The target is a DUF2963 domain-containing protein from Candidatus Phytoplasma sp. AldY-WA1, and the sequence used may be just one domain of it. The site is formed mostly by β-strands and their connecting loops, and is rich in tyrosine and lysine.

Target sequence: MKFKKHTRKHGYKIIEEYNSNNQLIKQTTYYTDDKTIWYITEYNEHGKLIKETTYNFDGTINCIKEFNEDKKIIKKTCYYFNYKTI

The binder is a 118-residue nanobody, numbered sequentially along its chain rather than by an antibody scheme.

Starting sequence: QVQLQESGGGLVQAGGSLRLSCAASGTISSDYPMGWYRQAPGKERELVAGIITETGPAYADSVKSRFTISRDNAKNTVYLQMNSLKPEDTAVYYCAAEDLSPGGTEYWGQGTQVTVSS

Predicted complex (target, then binder):
Amino acid sequence: MKFKKHTRKHGYKIIEEYNSNNQLIKQTTYYTDDKTIWYITEYNEHGKLIKETTYNFDGTINCIKEFNEDKKIIKKTCYYFNYKTI
Amino acid sequence: QVQLQESGGGLVQAGGSLRLSCAASGTISSDYPMGWYRQAPGKERELVAGIITETGPAYADSVKSRFTISRDNAKNTVYLQMNSLKPEDTAVYYCAAEDLSPGGTEYWGQGTQVTVSS
């Protein structure tokens, strides 16, 4: 059974998502307005970071980073400030 | 093991500027969140500014437009440019970082004093 936990870390609002084995699979961290997503981190079933998505304050994606099991970036896609208008 | 070293604090007149630096050593990646926090006497530690990439800062409302956080990934260093300083900005300023592990380890500097005189 998948479940979500609402918490706060260092003043930031955080939503954590867990799988049925009580392992963290996703964390969503918000900007200080508690409404706008700042970044999302995703983990595999071994507790390893596999993906980080950062967002601009306007809700558009800033960068997507994918990681191997040694915490090294294997793919990074970043967007310029004005890309979202098209 | 990650170590964080703050520098750049001091005494400044109201309206003045200071630039804080936080040098990180050890295995911390430039992709991990870093930030500045402050604590005045008798108050709880509060967020000032956070950064995770070169292009995605977050600021507390009390410092927006006056403070700028930036990151030099080549030097593994985070900066806080503080302009238009006010006496209420007086506090110990702490640098912090998180390694993004589930239940991840938090790293804190020892703090640097900023004092703004009227």
């Amino acid at each position: 059974m998948k479940f979500k936990k609402h918490t706060r870390k260092h003043g930031y609002k955080i939503i954590e998502e867990y799988n049925s084995n009580n392992q963290l699979i996703k964390q969503t961290t918000y900007y200080t307005d508690d409404k706008t997503i700042w970044y999302i981190t995703e983990y595999n079933e071994h507790g390893k970071l596999i993906k980080e998505t950062t967002y601009n304050f306007d809700g558009t994606i800033n960068c997507i980073k994918e990681f191997n099991e040694d915490k090294k970036i294997i793919k990074k896609t970043c967007y310029y400030f004005n890309y979202k208008t098209i | 093991q990650v170590q964080l070293q703050e520098s750049g604090g001091g005494l400044v007149q109201a309206g003045g500027s200071l630039r804080l630096s936080c040098a990180a050593s050890g295995t911390i990646s430039s992709d991990y969140p870093m930030g500045w926090y402050r604590q005045a006497p008798g108050k709880e530690r509060e967020l000032v500014a956070g950064i995770i990439t070169e292009t995605g800062p977050a600021y507390a409302d009390s410092v927006k437009s006056r403070f700028t956080i930036s990151r030099d990934n080549a030097k593994n260093t985070v900066y806080l440019q503080m302009n238009s300083l006010k006496p209420e900005d007086t506090a110990v300023y702490y640098c912090a970082a998180e390694d993004l592990s589930p239940g991840g380890t938090e790293y804190w500097g020892q703090g640097t004093q900023v004092t703004v005189s009227s």

Every structure here, and every gain, loss or lack of change, is a computed estimate rather than a measurement. Each step edits the template, meaning the best design so far. The first template is the starting design, which has no reliably modelled position on the target.

## Step 1: Pro102Ala

Pro102Ala, in CDR3, is predicted to be tolerated. Removing the proline ring should loosen the loop, but neither version docks convincingly, so there are no contacts to compare. The template keeps proline.

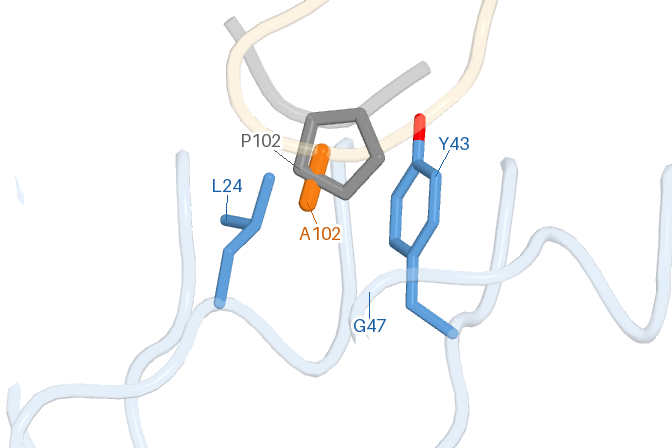
Pro102Ala near target Leu24, Tyr43 and Gly47, with the old side chain gray, the new one orange and target residues blue. In every panel, a dashed line is a polar contact in that particular model; the text counts only contacts that most of the models share.

## Step 2: Ile52Tyr

Ile52Tyr, in CDR2, is expected to hurt and is dropped. A large aromatic ring replaces a branched aliphatic group, but with placement uncertain before and after, no contact explains the decline.

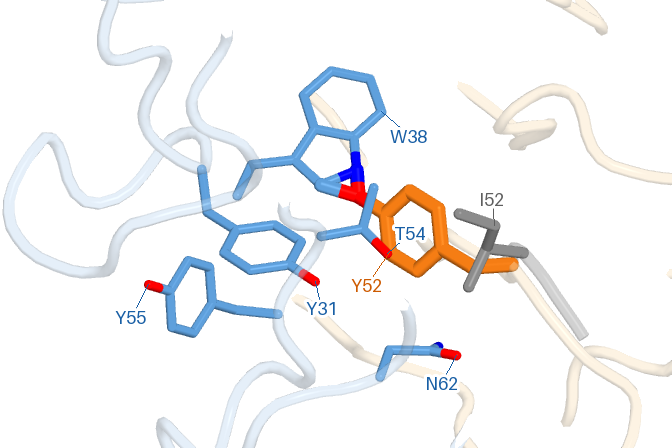
Ile52Tyr near target Trp38, Thr54 and Asn62, with the old binder laid onto the new pose.

## Step 3: Gly104Gln

With Gly104Gln, in CDR3, computed binding goes down. The loop may need glycine's flexibility, although neither design has a dependable pose in which to check this. Glycine stays.

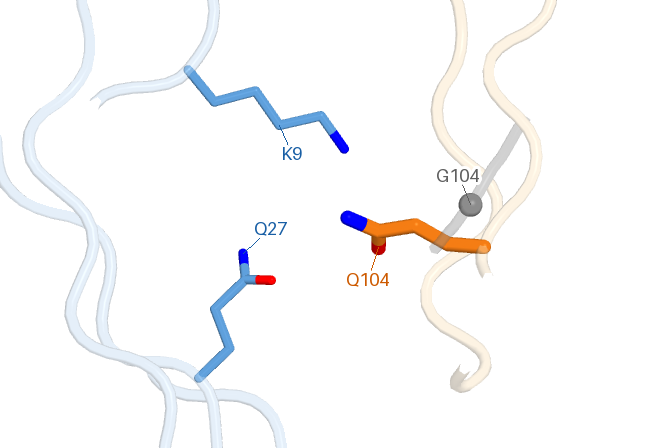
Gly104Gln with target Lys9 and Gln27.

## Step 4: Gly56Ser

Gly56Ser, in CDR2, comes out ahead in the prediction and becomes the template. The nanobody now takes a defined position, with the backbone of Ser56 hydrogen-bonded to target Trp38. Glycine could make the same bond, so serine may instead help by restricting the loop to a suitable shape.

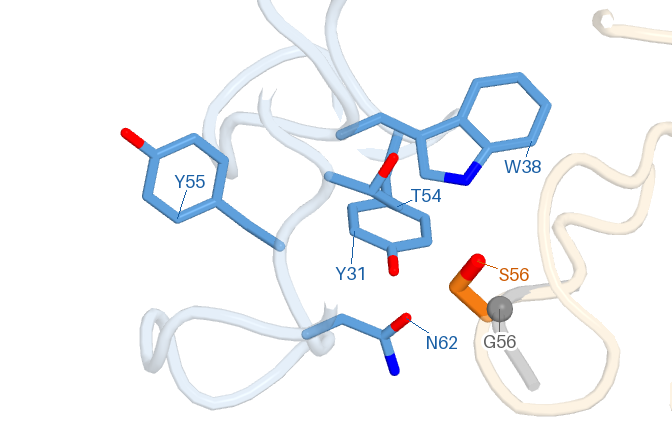
Gly56Ser among target Tyr31, Trp38, Thr54, Tyr55 and Asn62.

## Step 5: Leu100Val

Leu100Val, in CDR3, is predicted to be severely damaging and is discarded. Leu100 rests against target Thr41 and Leu49, while its backbone hydrogen-bonds to target Tyr43. With valine, the pose becomes uncertain. Being shorter and branched closer to the backbone, valine probably cannot fill the same hydrophobic space.

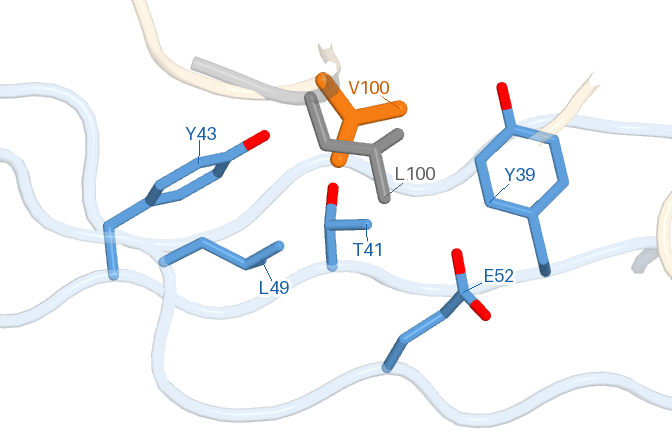
Leu100Val with target Thr41, Tyr43 and Leu49.

## Step 6: Leu100Met/Pro102Ala

Computed binding falls with Leu100Met/Pro102Ala, both in CDR3, and neither is kept. In the template, Pro102 lies against target Leu24, Tyr43 and Gly47, next to the patch that Leu100 covers. The variant has no reliable placement. Flexible methionine and small alanine may both fit less snugly, but their effects cannot be separated: Pro102Ala was neutral only in a design that lacked a defined pose.

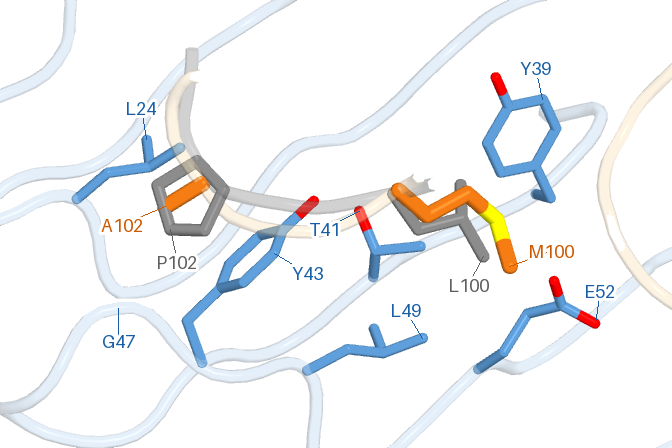
Leu100Met/Pro102Ala near target Leu24, Thr41, Tyr43, Gly47 and Leu49.

## Step 7: Ser101Ile

Ser101Ile, in CDR3, comes out behind in the prediction, so serine remains. Its hydrogen bond to target Lys71 gives way to nonpolar packing on that lysine, and in CDR2, binder Ile52 loses contact with target Thr54. A hydroxyl seems the better partner for the charged amine.

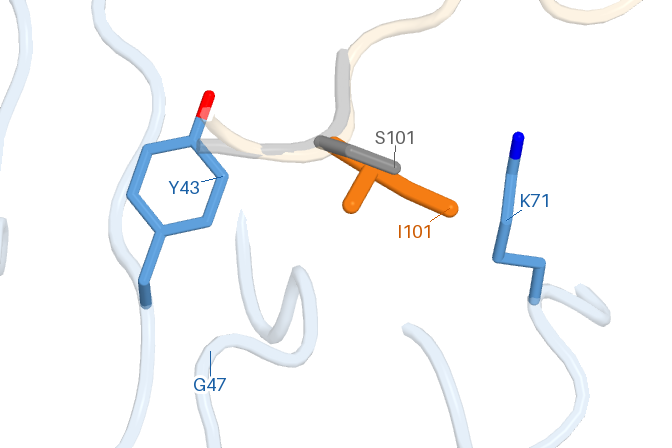
Ser101Ile with target Tyr43, Gly47 and Lys71.

## Step 8: Tyr32Trp/Asp99Ser

Tyr32Trp/Asp99Ser, in CDR1 and CDR3 respectively, is expected to hurt and is not retained. Binder Tyr32 only grazes target Lys71, whereas Asp99 forms a salt bridge with it. Neither replacement holds a stable contact. Binder Asp31 gains packing on target Phe67, but Leu100 comes away from target Thr41. The lost charge pair is a plausible cause, though neither edit is tested alone.

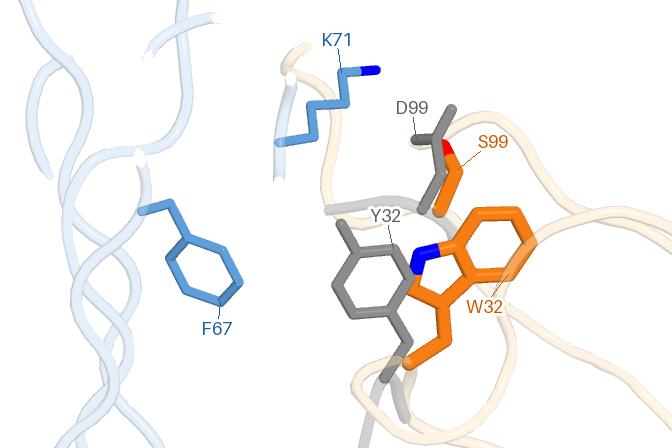
Tyr32Trp/Asp99Ser with target Phe67 and Lys71.

## Step 9: Ile52Val

Ile52Val, in CDR2, is predicted to be advantageous and enters the template. Valine touches target Trp38, Tyr39 and Thr54 just as isoleucine does, so the contacts alone do not explain the gain. A tight space that prefers a compact side chain would fit both this result and the decline with tyrosine.

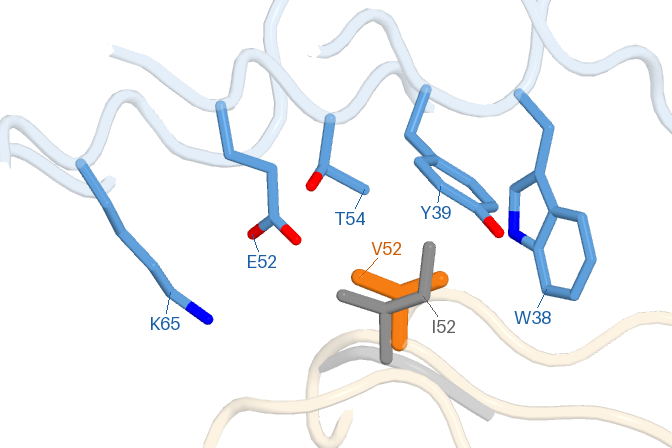
Ile52Val with target Trp38, Tyr39 and Thr54.

## Step 10: Ser56Met/Leu100Val

With Ser56Met/Leu100Val, in CDR2 and CDR3, computed binding drops sharply, and the template stands. The variant cannot be placed with confidence, leaving no dependable counterpart to the Ser56 backbone bond with target Trp38 or the packing of Leu100. Leu100Val alone caused a similarly large fall, so little can be concluded about methionine at 56.

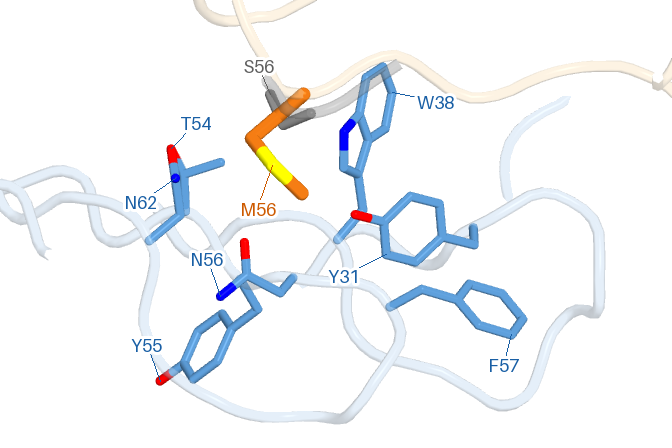
Ser56Met near target Tyr31, Trp38, Thr54 and Asn62.

## Step 11: Ala58Val/Ser101Pro

Ala58Val/Ser101Pro, in CDR2 and CDR3, comes out far behind in the prediction and is set aside. In the template, Ala58 sits against target Tyr31 and Trp38, and Ser101 hydrogen-bonds to target Lys71. The variant has no settled pose. Valine might crowd the aromatic rings, while proline removes the hydroxyl and constrains the backbone. Either could be responsible.

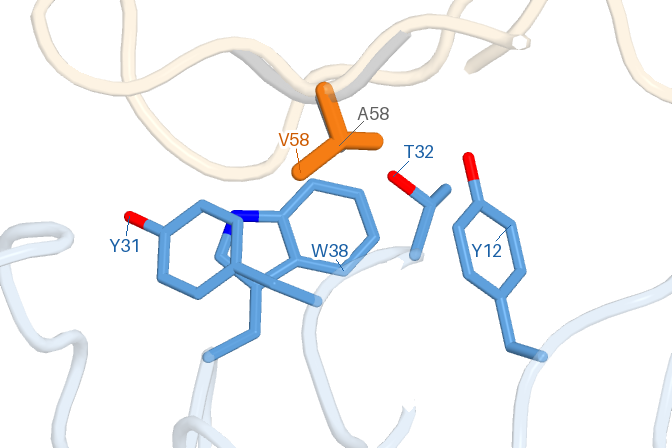
Ala58Val near target Tyr31, Thr32 and Trp38, with the variant laid onto the earlier design's pose.

## Step 12: Thr55Ser/Ser101Ala

Thr55Ser/Ser101Ala, in CDR2 and CDR3, lowers computed binding and is not carried forward. Ser55 keeps threonine's hydrogen bond to target Asn62 but, lacking the methyl group, no longer packs against target Tyr80. Ala101 cannot hydrogen-bond to target Lys71 and only brushes it and Tyr43. Both losses may contribute.

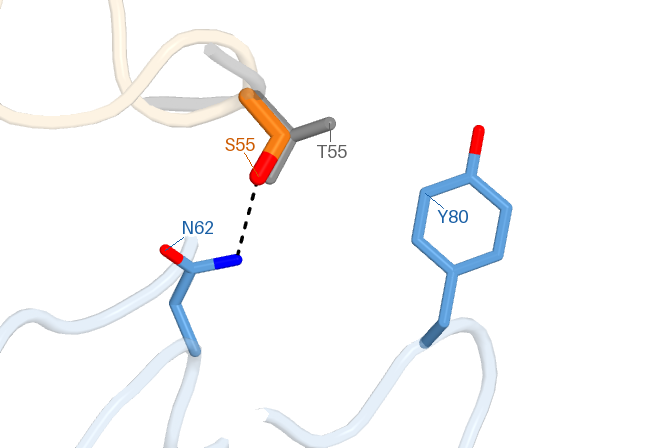
Thr55Ser with target Asn62 and Tyr80.

## Step 13: Gly50Tyr/Thr53Val

Gly50Tyr/Thr53Val, both in CDR2, is expected to hurt badly, and the template is unchanged. The backbone of Gly50 hydrogen-bonds to target Tyr12, while Thr53 lies against target Thr54 and Cys63 and hydrogen-bonds to Asn62. After the edits, docking is unreliable. Tyrosine may be too bulky for so close an approach, and valine has threonine's shape without its hydroxyl, but the blame cannot be divided.

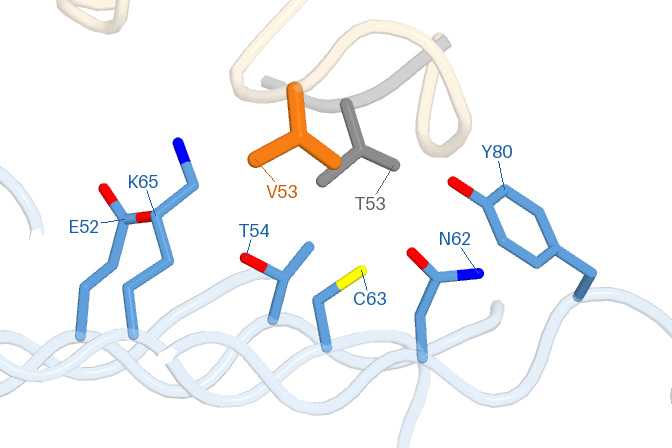
Thr53Val among target Thr54, Asn62, Cys63 and Tyr80.

## Step 14: Asp99Glu

Asp99Glu, in CDR3, is predicted to be strongly damaging, so aspartate stays. Both acids form a salt bridge with target Lys71, and the contacts therefore leave the fall unexplained. The extra methylene may strain the loop or make the pairing less favorable.

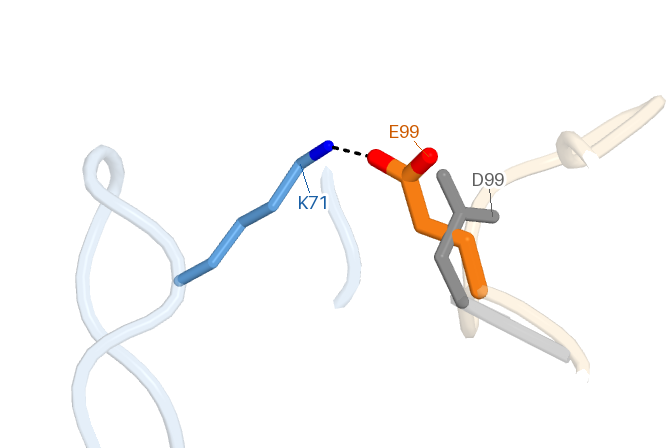
Asp99Glu with target Lys71.

## Step 15: Asp31Tyr/Ala58Asn

With Asp31Tyr/Ala58Asn, in CDR1 and CDR2, computed binding rises sharply, and both edits join the template. Binder Asp31 forms salt bridges with target Lys65 and Lys76 and packs against Lys65 and Ile73. Its replacement instead lies on target Leu49 and Phe67.

Asn58 preserves alanine's packing on target Tyr31 and Trp38, and its amide adds hydrogen bonds to the backbone of target Tyr30 and Thr32. Meanwhile, binder Gly50 loses its backbone bond to target Tyr12. This step alone cannot show which edit matters more.

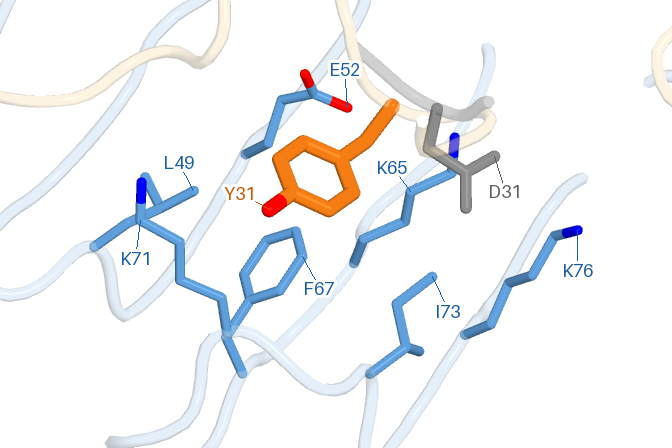
Asp31Tyr near target Leu49, Lys65, Phe67, Ile73 and Lys76.

## Step 16: Tyr31Asp

Tyr31Asp, a reversion in CDR1, leaves computed binding about level, and the template keeps tyrosine. Aspartate gives up the packing on target Leu49 and Phe67, regains the salt bridges with Lys65 and Lys76, and hydrogen-bonds to Lys65 through its backbone. These alternatives appear roughly equivalent. Because the variant still carries Asn58, the previous gain most likely comes from Ala58Asn.

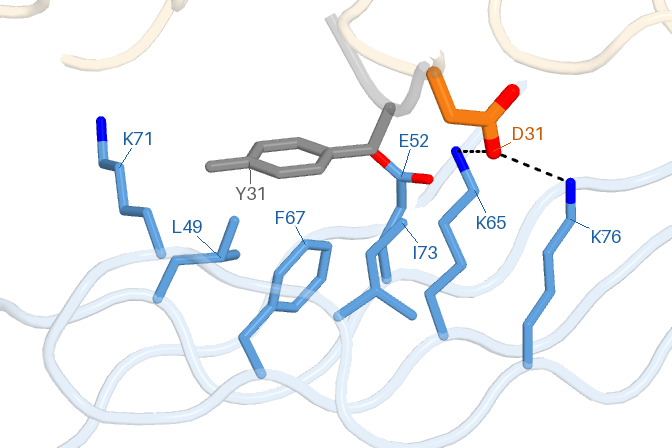
Tyr31Asp near target Leu49, Lys65, Phe67 and Lys76.

## Final design

The best design overall is that of step 15, carrying Asp31Tyr/Ile52Val/Gly56Ser/Ala58Asn. It comes out far ahead of the start in the prediction, with a confidently modelled interface.

Final sequence: QVQLQESGGGLVQAGGSLRLSCAASGTISSYYPMGWYRQAPGKERELVAGIVTETSPNYADSVKSRFTISRDNAKNTVYLQMNSLKPEDTAVYYCAAEDLSPGGTEYWGQGTQVTVSS

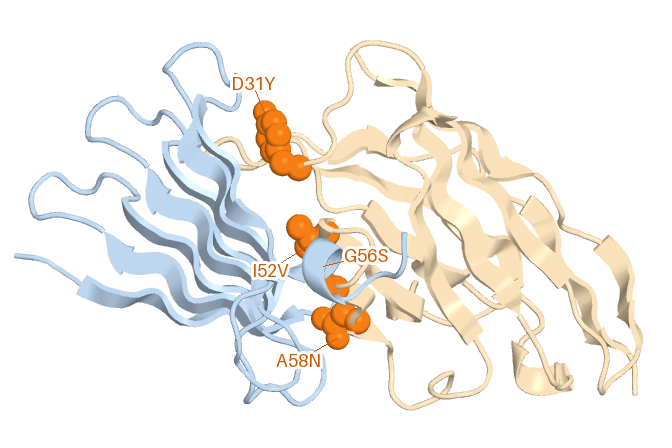
The whole final complex, with the target pale blue, the binder pale orange and side chains that differ from the start as orange spheres.

## What this target wants

In CDR2, the predictions favor small side chains that combine close packing with hydrogen bonding. These are a compact valine at 52 against target Trp38, Tyr39 and Thr54, serine rather than glycine at 56, and an asparagine at 58 that reaches the target backbone. Thr53 and Thr55 engage target Asn62 and Tyr80, although they were altered only alongside other edits.

In CDR3, the predictions favor leucine at 100 for target Thr41 and Leu49, with a short acid at 99 and a hydroxyl at 101 for target Lys71. Pro102 adds packing on target Tyr43 and Gly47. In CDR1, position 31 accepts either tyrosine or aspartate.

Other modelled contacts go untested. Binder Glu98 and Glu106 pair with target Lys9, and framework Tyr37 and Leu47 rest on target His10 and Tyr12, respectively.

The predictions disfavor an aromatic ring at 52, a longer acid at 99, a shorter branched side chain at 100 and a nonpolar one at 101. Even chemically conservative edits can be costly at this site.